User: A phenylalanine, flanked by a histidine and a tyrosine, marks a loop on a rhodanese-like domain from Hexamita inflata. How do mutations in an antibody Fv affect binding there?

Target: MMQMFSPSSLIIDVRDHDYGLGGCIQNAIHIPHFYPQKIINRVNNSPFIFIYVYCQCGLNRSVKIANILRENCFGKEIFVIEGGFTQFSDEFRQFIV

Starting Fv: VH: QVQLLESGAVLARPGTSVKISCKASGFDLNYYTMHWVKQRPGQGLEWIGGNLAGFDEAMYDPKFQGRVTITADTSTSTVFMELSSLRSEDTAVYYCARRGADSLDYWGQGTLVTVSS VL: DIQMTQSPSSLSASVGDRVTITCKASQDINKWLSWYQQKPEKAPKSLIYYASSLADGVPSRFSGSGSGTDYTLTISSLQPEDFATYYCLQDKGYLATFGGGTKVEIK

Predicted complex (target, then binder):
Amino acid sequence: MMQMFSPSSLIIDVRDHDYGLGGCIQNAIHIPHFYPQKIINRVNNSPFIFIYVYCQCGLNRSVKIANILRENCFGKEIFVIEGGFTQFSDEFRQFIV
Amino acid sequence: QVQLLESGAVLARPGTSVKISCKASGFDLNYYTMHWVKQRPGQGLEWIGGNLAGFDEAMYDPKFQGRVTITADTSTSTVFMELSSLRSEDTAVYYCARRGADSLDYWGQGTLVTVSS
Amino acid sequence: DIQMTQSPSSLSASVGDRVTITCKASQDINKWLSWYQQKPEKAPKSLIYYASSLADGVPSRFSGSGSGTDYTLTISSLQPEDFATYYCLQDKGYLATFGGGTKVEIK
Repeated sequence: MMQMFSPSSLIIDVRDHDYGLGGCIQNAIHIPHFYPQKIINRVNNSPFIFIYVYCQCGLNRSVKIANILRENCFGKEIFVIEGGFTQFSDEFRQFIV
Repeated sequence: QVQLLESGAVLARPGTSVKISCKASGFDLNYYTMHWVKQRPGQGLEWIGGNLAGFDEAMYDPKFQGRVTITADTSTSTVFMELSSLRSEDTAVYYCARRGADSLDYWGQGTLVTVSS
Repeated sequence: DIQMTQSPSSLSASVGDRVTITCKASQDINKWLSWYQQKPEKAPKSLIYYASSLADGVPSRFSGSGSGTDYTLTISSLQPEDFATYYCLQDKGYLATFGGGTKVEIK
């Protein structure tokens, strides 16, 4: 079982206009990258240890948000889903809703 | 501590452009989305759009797309709104506001823009 | 685009009255709704966030409730300083939308 689906993990979809294109990763919450303070607050006020962040392609929005979280959220391990939703959905279709 | 100070009132002619400013102090613009809100005399609040300086990115309500540009200068901690092709219905007070974790938690004092021939 | 319908547009009330204001969203906004109070010639002030949480310094006579598409602001016992215009704001997605406002006037 992937760590990202454990009870200690939070998955955040940070897509904006493209949210929901091709579906969403199972158990992900949606907070657009345009509102970084919402994301920081959600992470800091949650019991989750492992924070996974994704956008569509994994190259820009999710990387920048992950860096912001590392600077503002202590005691958390911050991960970017490599290749974003596009690559994840091609490899792991069973986890797409 | 947190303070938003807007530029002064503007009198403008139809068809021209106006650029107004919002100087922020007490926080880092890179981590907050700054909004602009319009209020015509005697009318309600309208969301215009916002700027996230850390991503060099702006988003707009479709009603304002194409006539409004929202920018930021992090070196002076200032957000700008430029409105072009001014019309009489653009006469309004324009507020800047900071998007905190939960709400628009700090507001500027408002800038009156008056459009008259 | 999410539309917000706020009602009533105005109401008259006396000091001590219970006042209820509603906002209805065109789609589920998952409690991403905040309430603002605005007095004449002043900037708005945050009252309620995330549908039901009081902002700092806001009197407990203000309360918010709702989920999905239907949200309510309640003032349990109206005070003289509460005569103002009230607005809801949704920001579930990246675009935000204000309700049309409710002017609360002295009867």

Advisor: All structures and binding effects here are computed, and none is measured. That residue is the target's Phe34, between His33 and Tyr35, just before a helix carrying Gln37, Lys38 and Arg42. Numbering runs sequentially along each chain. Antibody residues are marked heavy or light, and the rest are the target's. Each step is compared with the parent sequence, the best design so far.

User: Light Gly93, in CDR-L3, grazes Pro32 and Tyr35. After light G93S, does binding go down?

Advisor: No, predicted binding stays level, so the parent stands. The serine's backbone hydrogen bonds to Tyr35, but heavy Thr33 loses contact with that ring, perhaps offsetting the gain.

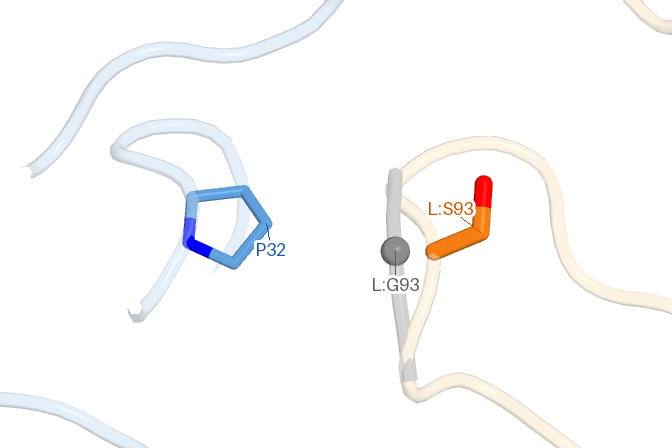
Light G93S near Pro32, with the old side chain gray, the new one orange and the target's residues blue. Only one of the repeated predictions is pictured each time, with dashes for its possible hydrogen bonds; the text goes by what most predictions agree on, which may be fewer bonds.

User: Heavy Asp56 in CDR-H2 has no lasting contact, and heavy Ala101 in CDR-H3 rests against Asn41. Are heavy D56G and A101S likely to be harmful?

Advisor: Yes, they are predicted to be harmful, and are dropped. The glycine stays clear of the target and the serine still meets Asn41, so the contacts offer no explanation.

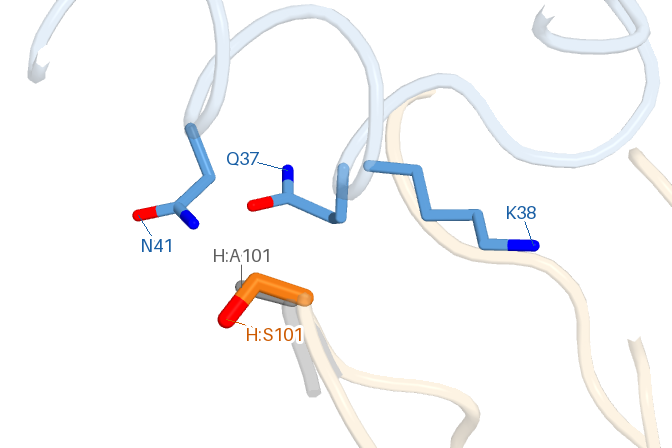
Heavy A101S near Gln37, Lys38 and Asn41.

User: Heavy Tyr31 in CDR-H1 touches Ile68 and hydrogen bonds to Glu71 and, through its backbone, Gln37. Heavy Phe55 lies against His33, Lys64, Ile65 and Ile68. How would heavy Y31K and F55Y change engagement?

Advisor: They greatly weaken predicted engagement and are discarded. No reliable binding pose emerges. A charge or a hydroxyl may be unwelcome beside the target's isoleucines, though either mutation could be responsible.

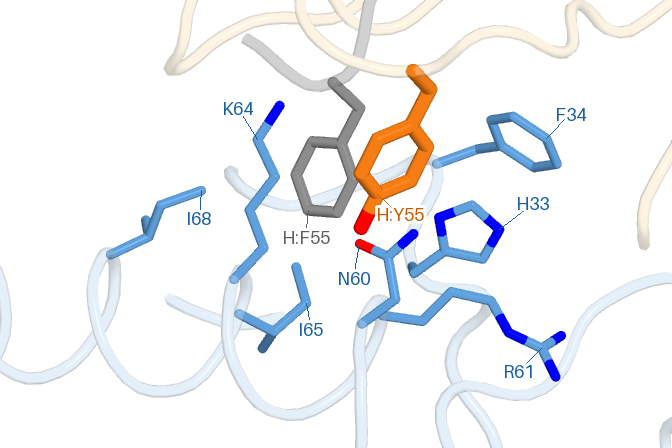
Heavy F55Y near His33, Lys64, Ile65 and Ile68.

User: Heavy Gly100 only brushes Gln37, as light Gly93 does Pro32 and Tyr35. Is the variant with heavy G100N and light G93I worse than the parent?

Advisor: Yes, it is predicted to be far worse, so the parent stays. The asparagine adds nothing at Gln37. The isoleucine's backbone bonds to Tyr35, but neighboring contacts with Tyr35, Lys38 and Asp16 disappear. Either larger residue may crowd its loop.

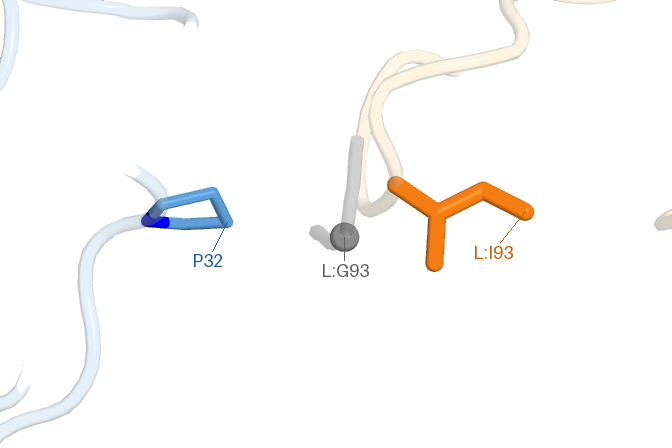
Light G93I beside Pro32.

User: Heavy Tyr31 meets Gln37, Ile68 and Glu71, heavy Ser103 has no regular partner, and light Gly93 skims Pro32 and Tyr35. After heavy Y31I, heavy S103E and light G93T, does binding go down?

Advisor: No, predicted binding goes up, and this becomes the parent sequence. Heavy Ile31 gives up Glu71 but keeps Gln37 and Ile68, a natural nonpolar partner. Light Thr93 bonds to Tyr35 through its backbone, while heavy Glu103 stays out of contact. Elsewhere, heavy Asp102 forms a salt bridge with Lys38, and light Trp32 reaches Pro32 and Tyr35. No single mutation can take the credit.

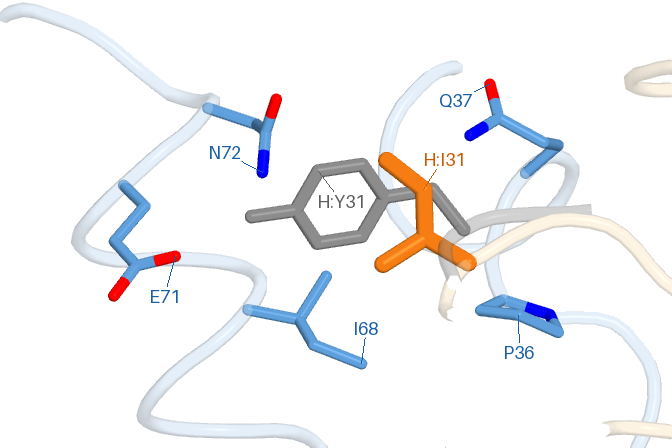
Heavy Y31I near Gln37, Ile68 and Glu71.

User: Heavy Tyr32 leans on Gln37, while heavy Gly50 and Asn51 just reach Phe34. Are heavy Y32W, G50V and N51R likely to be harmful?

Advisor: Yes, the predicted harm is large, and none is kept. The tryptophan retains Gln37, the valine presses against Phe34, and the arginine finds no partner. Heavy Thr33 loses its hydrogen bond to the Phe34 backbone, suggesting that added bulk disturbs the fit.

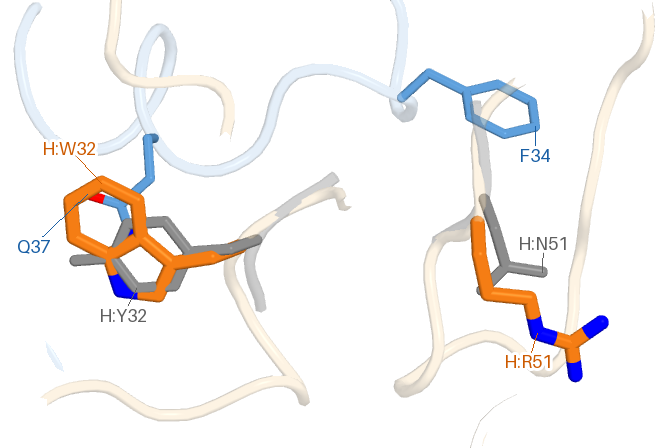
Heavy Y32W and N51R near Phe34 and Gln37.

User: How would heavy Y32M alone, replacing that ring against Gln37, change engagement?

Advisor: It sharply weakens predicted engagement, so the tyrosine stays. Methionine still touches Gln37, but heavy Ile31 loses its backbone bond there, and heavy Asp102 loses its bridge to Lys38. Tyrosine's particular shape may brace the surrounding loops.

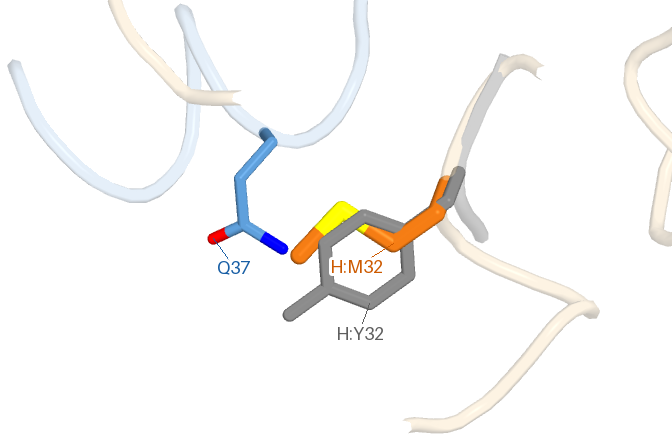
Heavy Y32M beside Gln37.

User: Heavy Ile31 contacts Gln37 and Ile68, and heavy Gly50 lies at the edge of Phe34. Is the heavy I31R and G50R variant worse than the parent?

Advisor: Yes, it is predicted to be much worse and is set aside. It has no dependable placement on the target. Arginine could be too large beside Phe34 or, like lysine earlier, a poor match for Ile68.

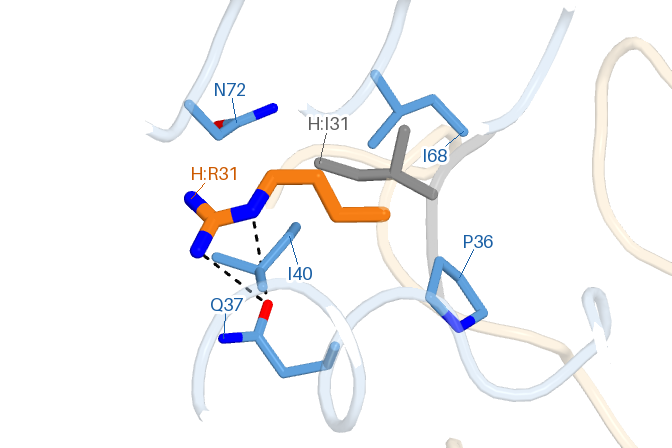
Heavy I31R near Pro36, Gln37 and Ile68.

User: Heavy Thr33 touches Phe34 and hydrogen bonds to its backbone. Light Tyr94 lies against Asp16 and His17. After heavy T33P and light Y94M, does binding go down?

Advisor: Yes, predicted binding goes down, and the parent stands. Proline, which cannot donate a hydrogen bond, only skims Phe34, Tyr35 and Pro36. The methionine leaves Asp16 and His17 for Phe34. Either loss could matter.

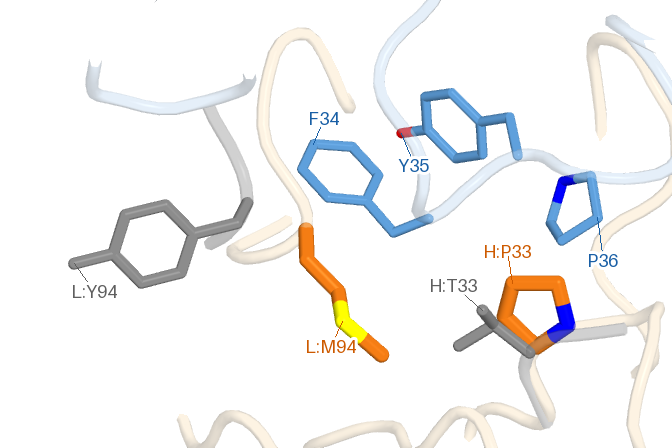
Light Y94M and heavy T33P near Phe34, Tyr35 and Pro36, with the old binder overlaid on the new pose.

User: Heavy Met59 touches Phe34, and heavy Asp102 pairs with Lys38. Are heavy M59H and D102W likely to be harmful?

Advisor: Yes, they are expected to hurt binding and are dropped. The histidine keeps Phe34, but the tryptophan lies against Asn41, and light Trp32 loses Pro32 and Tyr35. The missing salt bridge is a plausible cause.

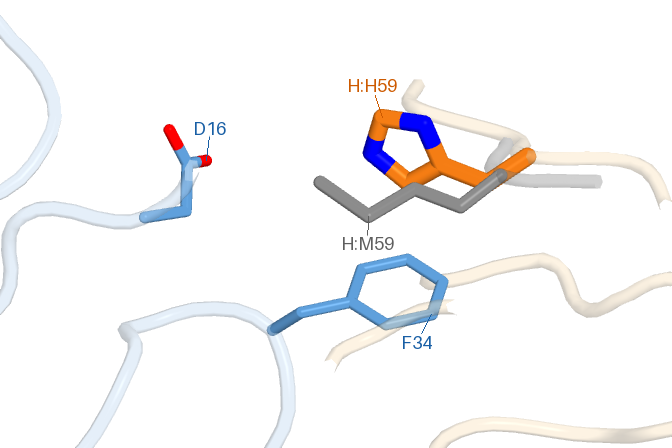
Heavy M59H near Asp16 and Phe34.

User: How would heavy D102N alone, at that same Lys38 partner, change engagement?

Advisor: It weakens predicted engagement, so the aspartate remains. Asparagine loses the bridge and just grazes Asn41, and light Trp32 again loses Pro32 and Tyr35. Since the size is similar, the negative charge is probably what counts.

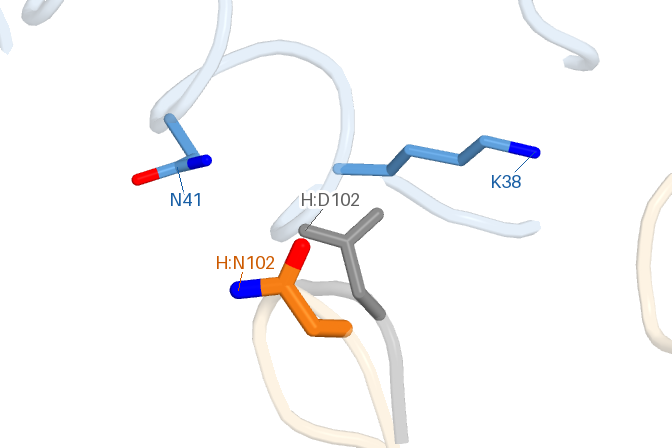
Heavy D102N near Lys38 and Asn41.

User: Heavy Glu57 hydrogen bonds to His33 and sits near Asp16. Heavy Arg99 rests on Tyr35, close to Lys38. Is the heavy E57S and R99E variant worse than the parent?

Advisor: No, it is predicted to be better and becomes the parent sequence. The serine keeps the His33 bond and touches Phe34, and the glutamate keeps Tyr35. Light Asp91 takes over the Lys38 bridge from heavy Asp102. Each mutation removes a like-charge pairing, which probably helps, though their shares are unknown.

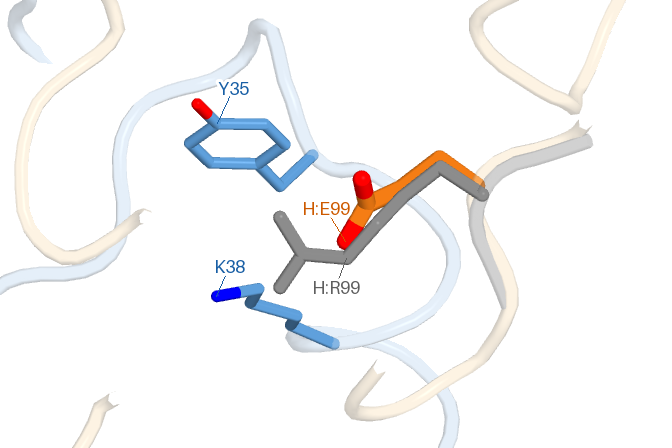
Heavy R99E near Tyr35 and Lys38.

User: After heavy T33L alone, replacing the threonine bonded to the Phe34 backbone, does binding go down?

Advisor: Yes, predicted binding falls steeply, and the threonine stays. The antibody sits differently, with the leucine against Tyr35. Like proline, leucine lacks a hydroxyl, so that bond likely helps fix the pose.

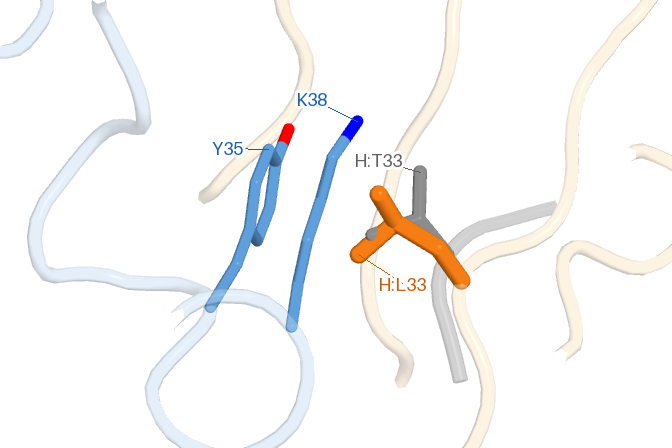
Heavy T33L near Tyr35 and Lys38, with the old binder overlaid on the new pose.

User: Heavy Ser57 meets His33 and Phe34. Light Asp91 touches Tyr35 and forms a salt bridge with Lys38. Are heavy S57R and light D91L likely to be harmful?

Advisor: Yes, they are predicted to be very harmful and are discarded. The complex has no trustworthy pose. Arginine may crowd His33 and Phe34, and leucine cannot pair with Lys38, but the effects are not separated.

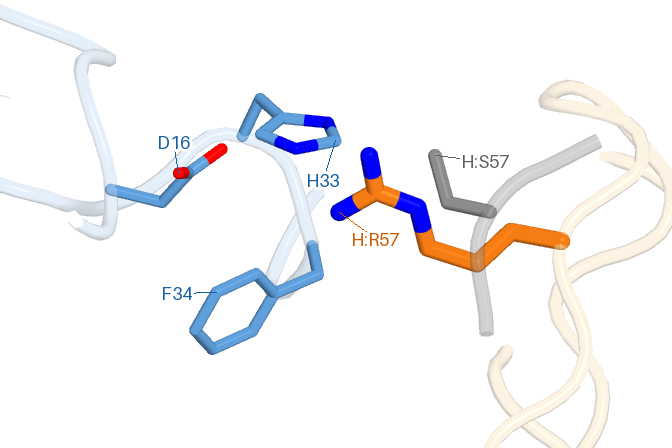
Heavy S57R near Asp16, His33 and Phe34.

User: Heavy Thr33 bonds to Phe34, heavy Leu52 nestles against His33, Phe34 and Pro36, and light Leu95 brushes Tyr35. How would heavy T33S, heavy L52I and light L95F change engagement?

Advisor: They greatly weaken predicted engagement, so the parent stays. All three positions keep their contacts, including the hydrogen bond, and only light Tyr94 slips off Phe34. That hardly explains so large a drop.

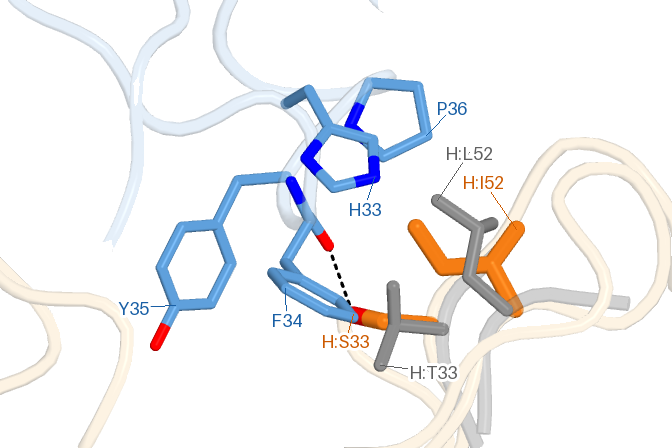
Heavy L52I and T33S near His33, Phe34, Tyr35 and Pro36.

User: Light Trp32, in CDR-L1, lies against Lys38. Is the light W32E variant worse than the parent?

Advisor: No, it is predicted to be better and becomes the parent sequence. The glutamate forms a salt bridge with Lys38, and heavy Asp102 now bridges to both Lys38 and Arg42. This positive patch apparently prefers an acid here to a large ring.

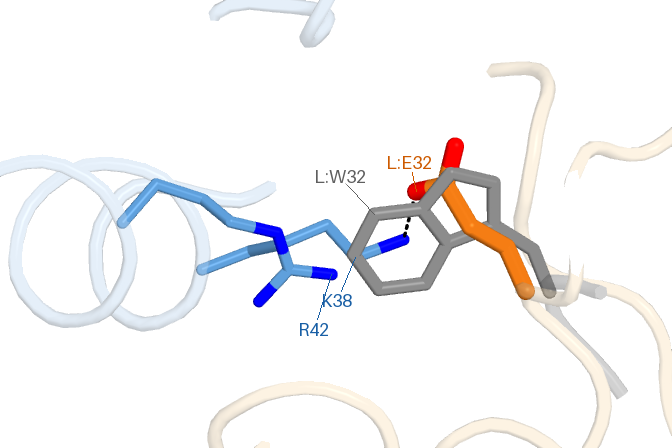
Light W32E near Lys38 and Arg42.

User: Heavy Met59 touches Asp16 and Phe34, and heavy Asp102 pairs with Lys38 and Arg42. After heavy M59L and D102E, does binding go down?

Advisor: No, predicted binding stays about level, and the parent is retained. The leucine keeps both contacts. The glutamate leaves Lys38 but pairs with Arg42 and hydrogen bonds to Asn41. Preserving the charge probably allows this shift.

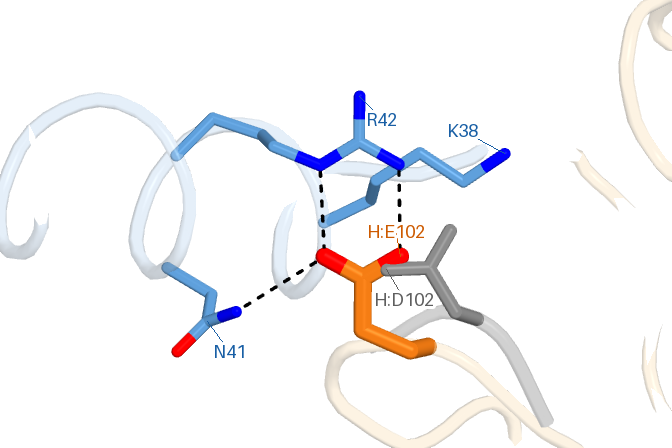
Heavy D102E near Lys38, Asn41 and Arg42.

User: Light Asp91 touches Tyr35 and holds Lys38 by a salt bridge and a backbone hydrogen bond. Is light D91W likely to be harmful?

Advisor: No, it is predicted to be neutral, and the parent stands. Tryptophan keeps Tyr35 and the backbone bond, though the Lys38 bridges from here and from heavy Asp102 vanish. A new bond from the light Tyr94 backbone to Tyr35 may compensate, and light Glu32 still supplies an acid.

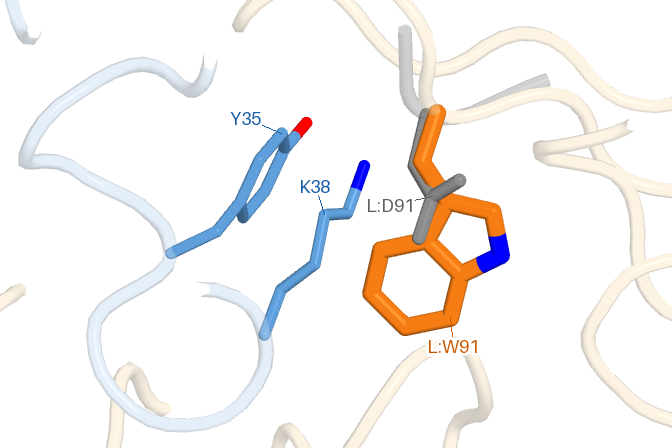
Light D91W near Tyr35 and Lys38.

User: Which design is best overall?

Advisor: The one carrying heavy Y31I, E57S, R99E and S103E with light W32E and G93T. It is predicted to bind far better than the start, with a confidently modelled interface.

Final Fv: VH: QVQLLESGAVLARPGTSVKISCKASGFDLNIYTMHWVKQRPGQGLEWIGGNLAGFDSAMYDPKFQGRVTITADTSTSTVFMELSSLRSEDTAVYYCAREGADELDYWGQGTLVTVSS VL: DIQMTQSPSSLSASVGDRVTITCKASQDINKELSWYQQKPEKAPKSLIYYASSLADGVPSRFSGSGSGTDYTLTISSLQPEDFATYYCLQDKTYLATFGGGTKVEIK

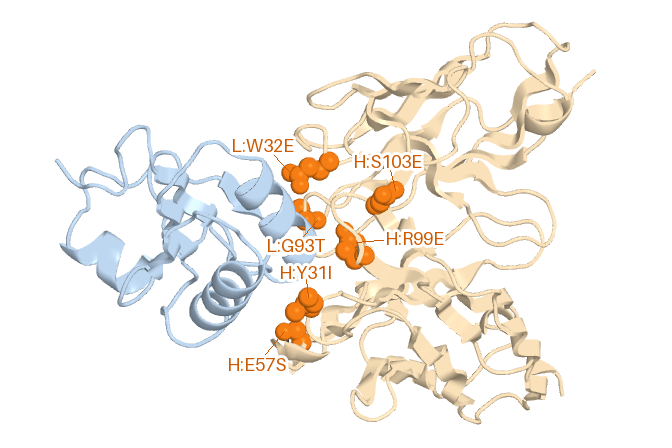
The final complex, with the target pale blue, the binder pale orange and side chains that differ from the start as orange spheres.

User: What does this target want from a binder?

Advisor: The predictions favor acids facing Lys38 and Arg42, especially at light 32 and heavy 102, while the charge at light 91 is dispensable once those are present. Around Phe34 they favor a close fit, with heavy Thr33 bonding to its backbone, heavy Leu52 and Met59 alongside, and a small polar heavy Ser57 at His33. Heavy Tyr32 suits Gln37, and nonpolar heavy Ile31 and Phe55 cover Ile68. Heavy Glu99 and light Thr93 meet Tyr35, and light Tyr94 reaches Asp16 and His17.

They disfavor methionine at heavy 32, leucine at heavy 33 and losing the charge at heavy 102. On weaker evidence from combined mutations, they also argue against like charges near Asp16 or Lys38, basic residues at heavy 31, and added bulk around Phe34.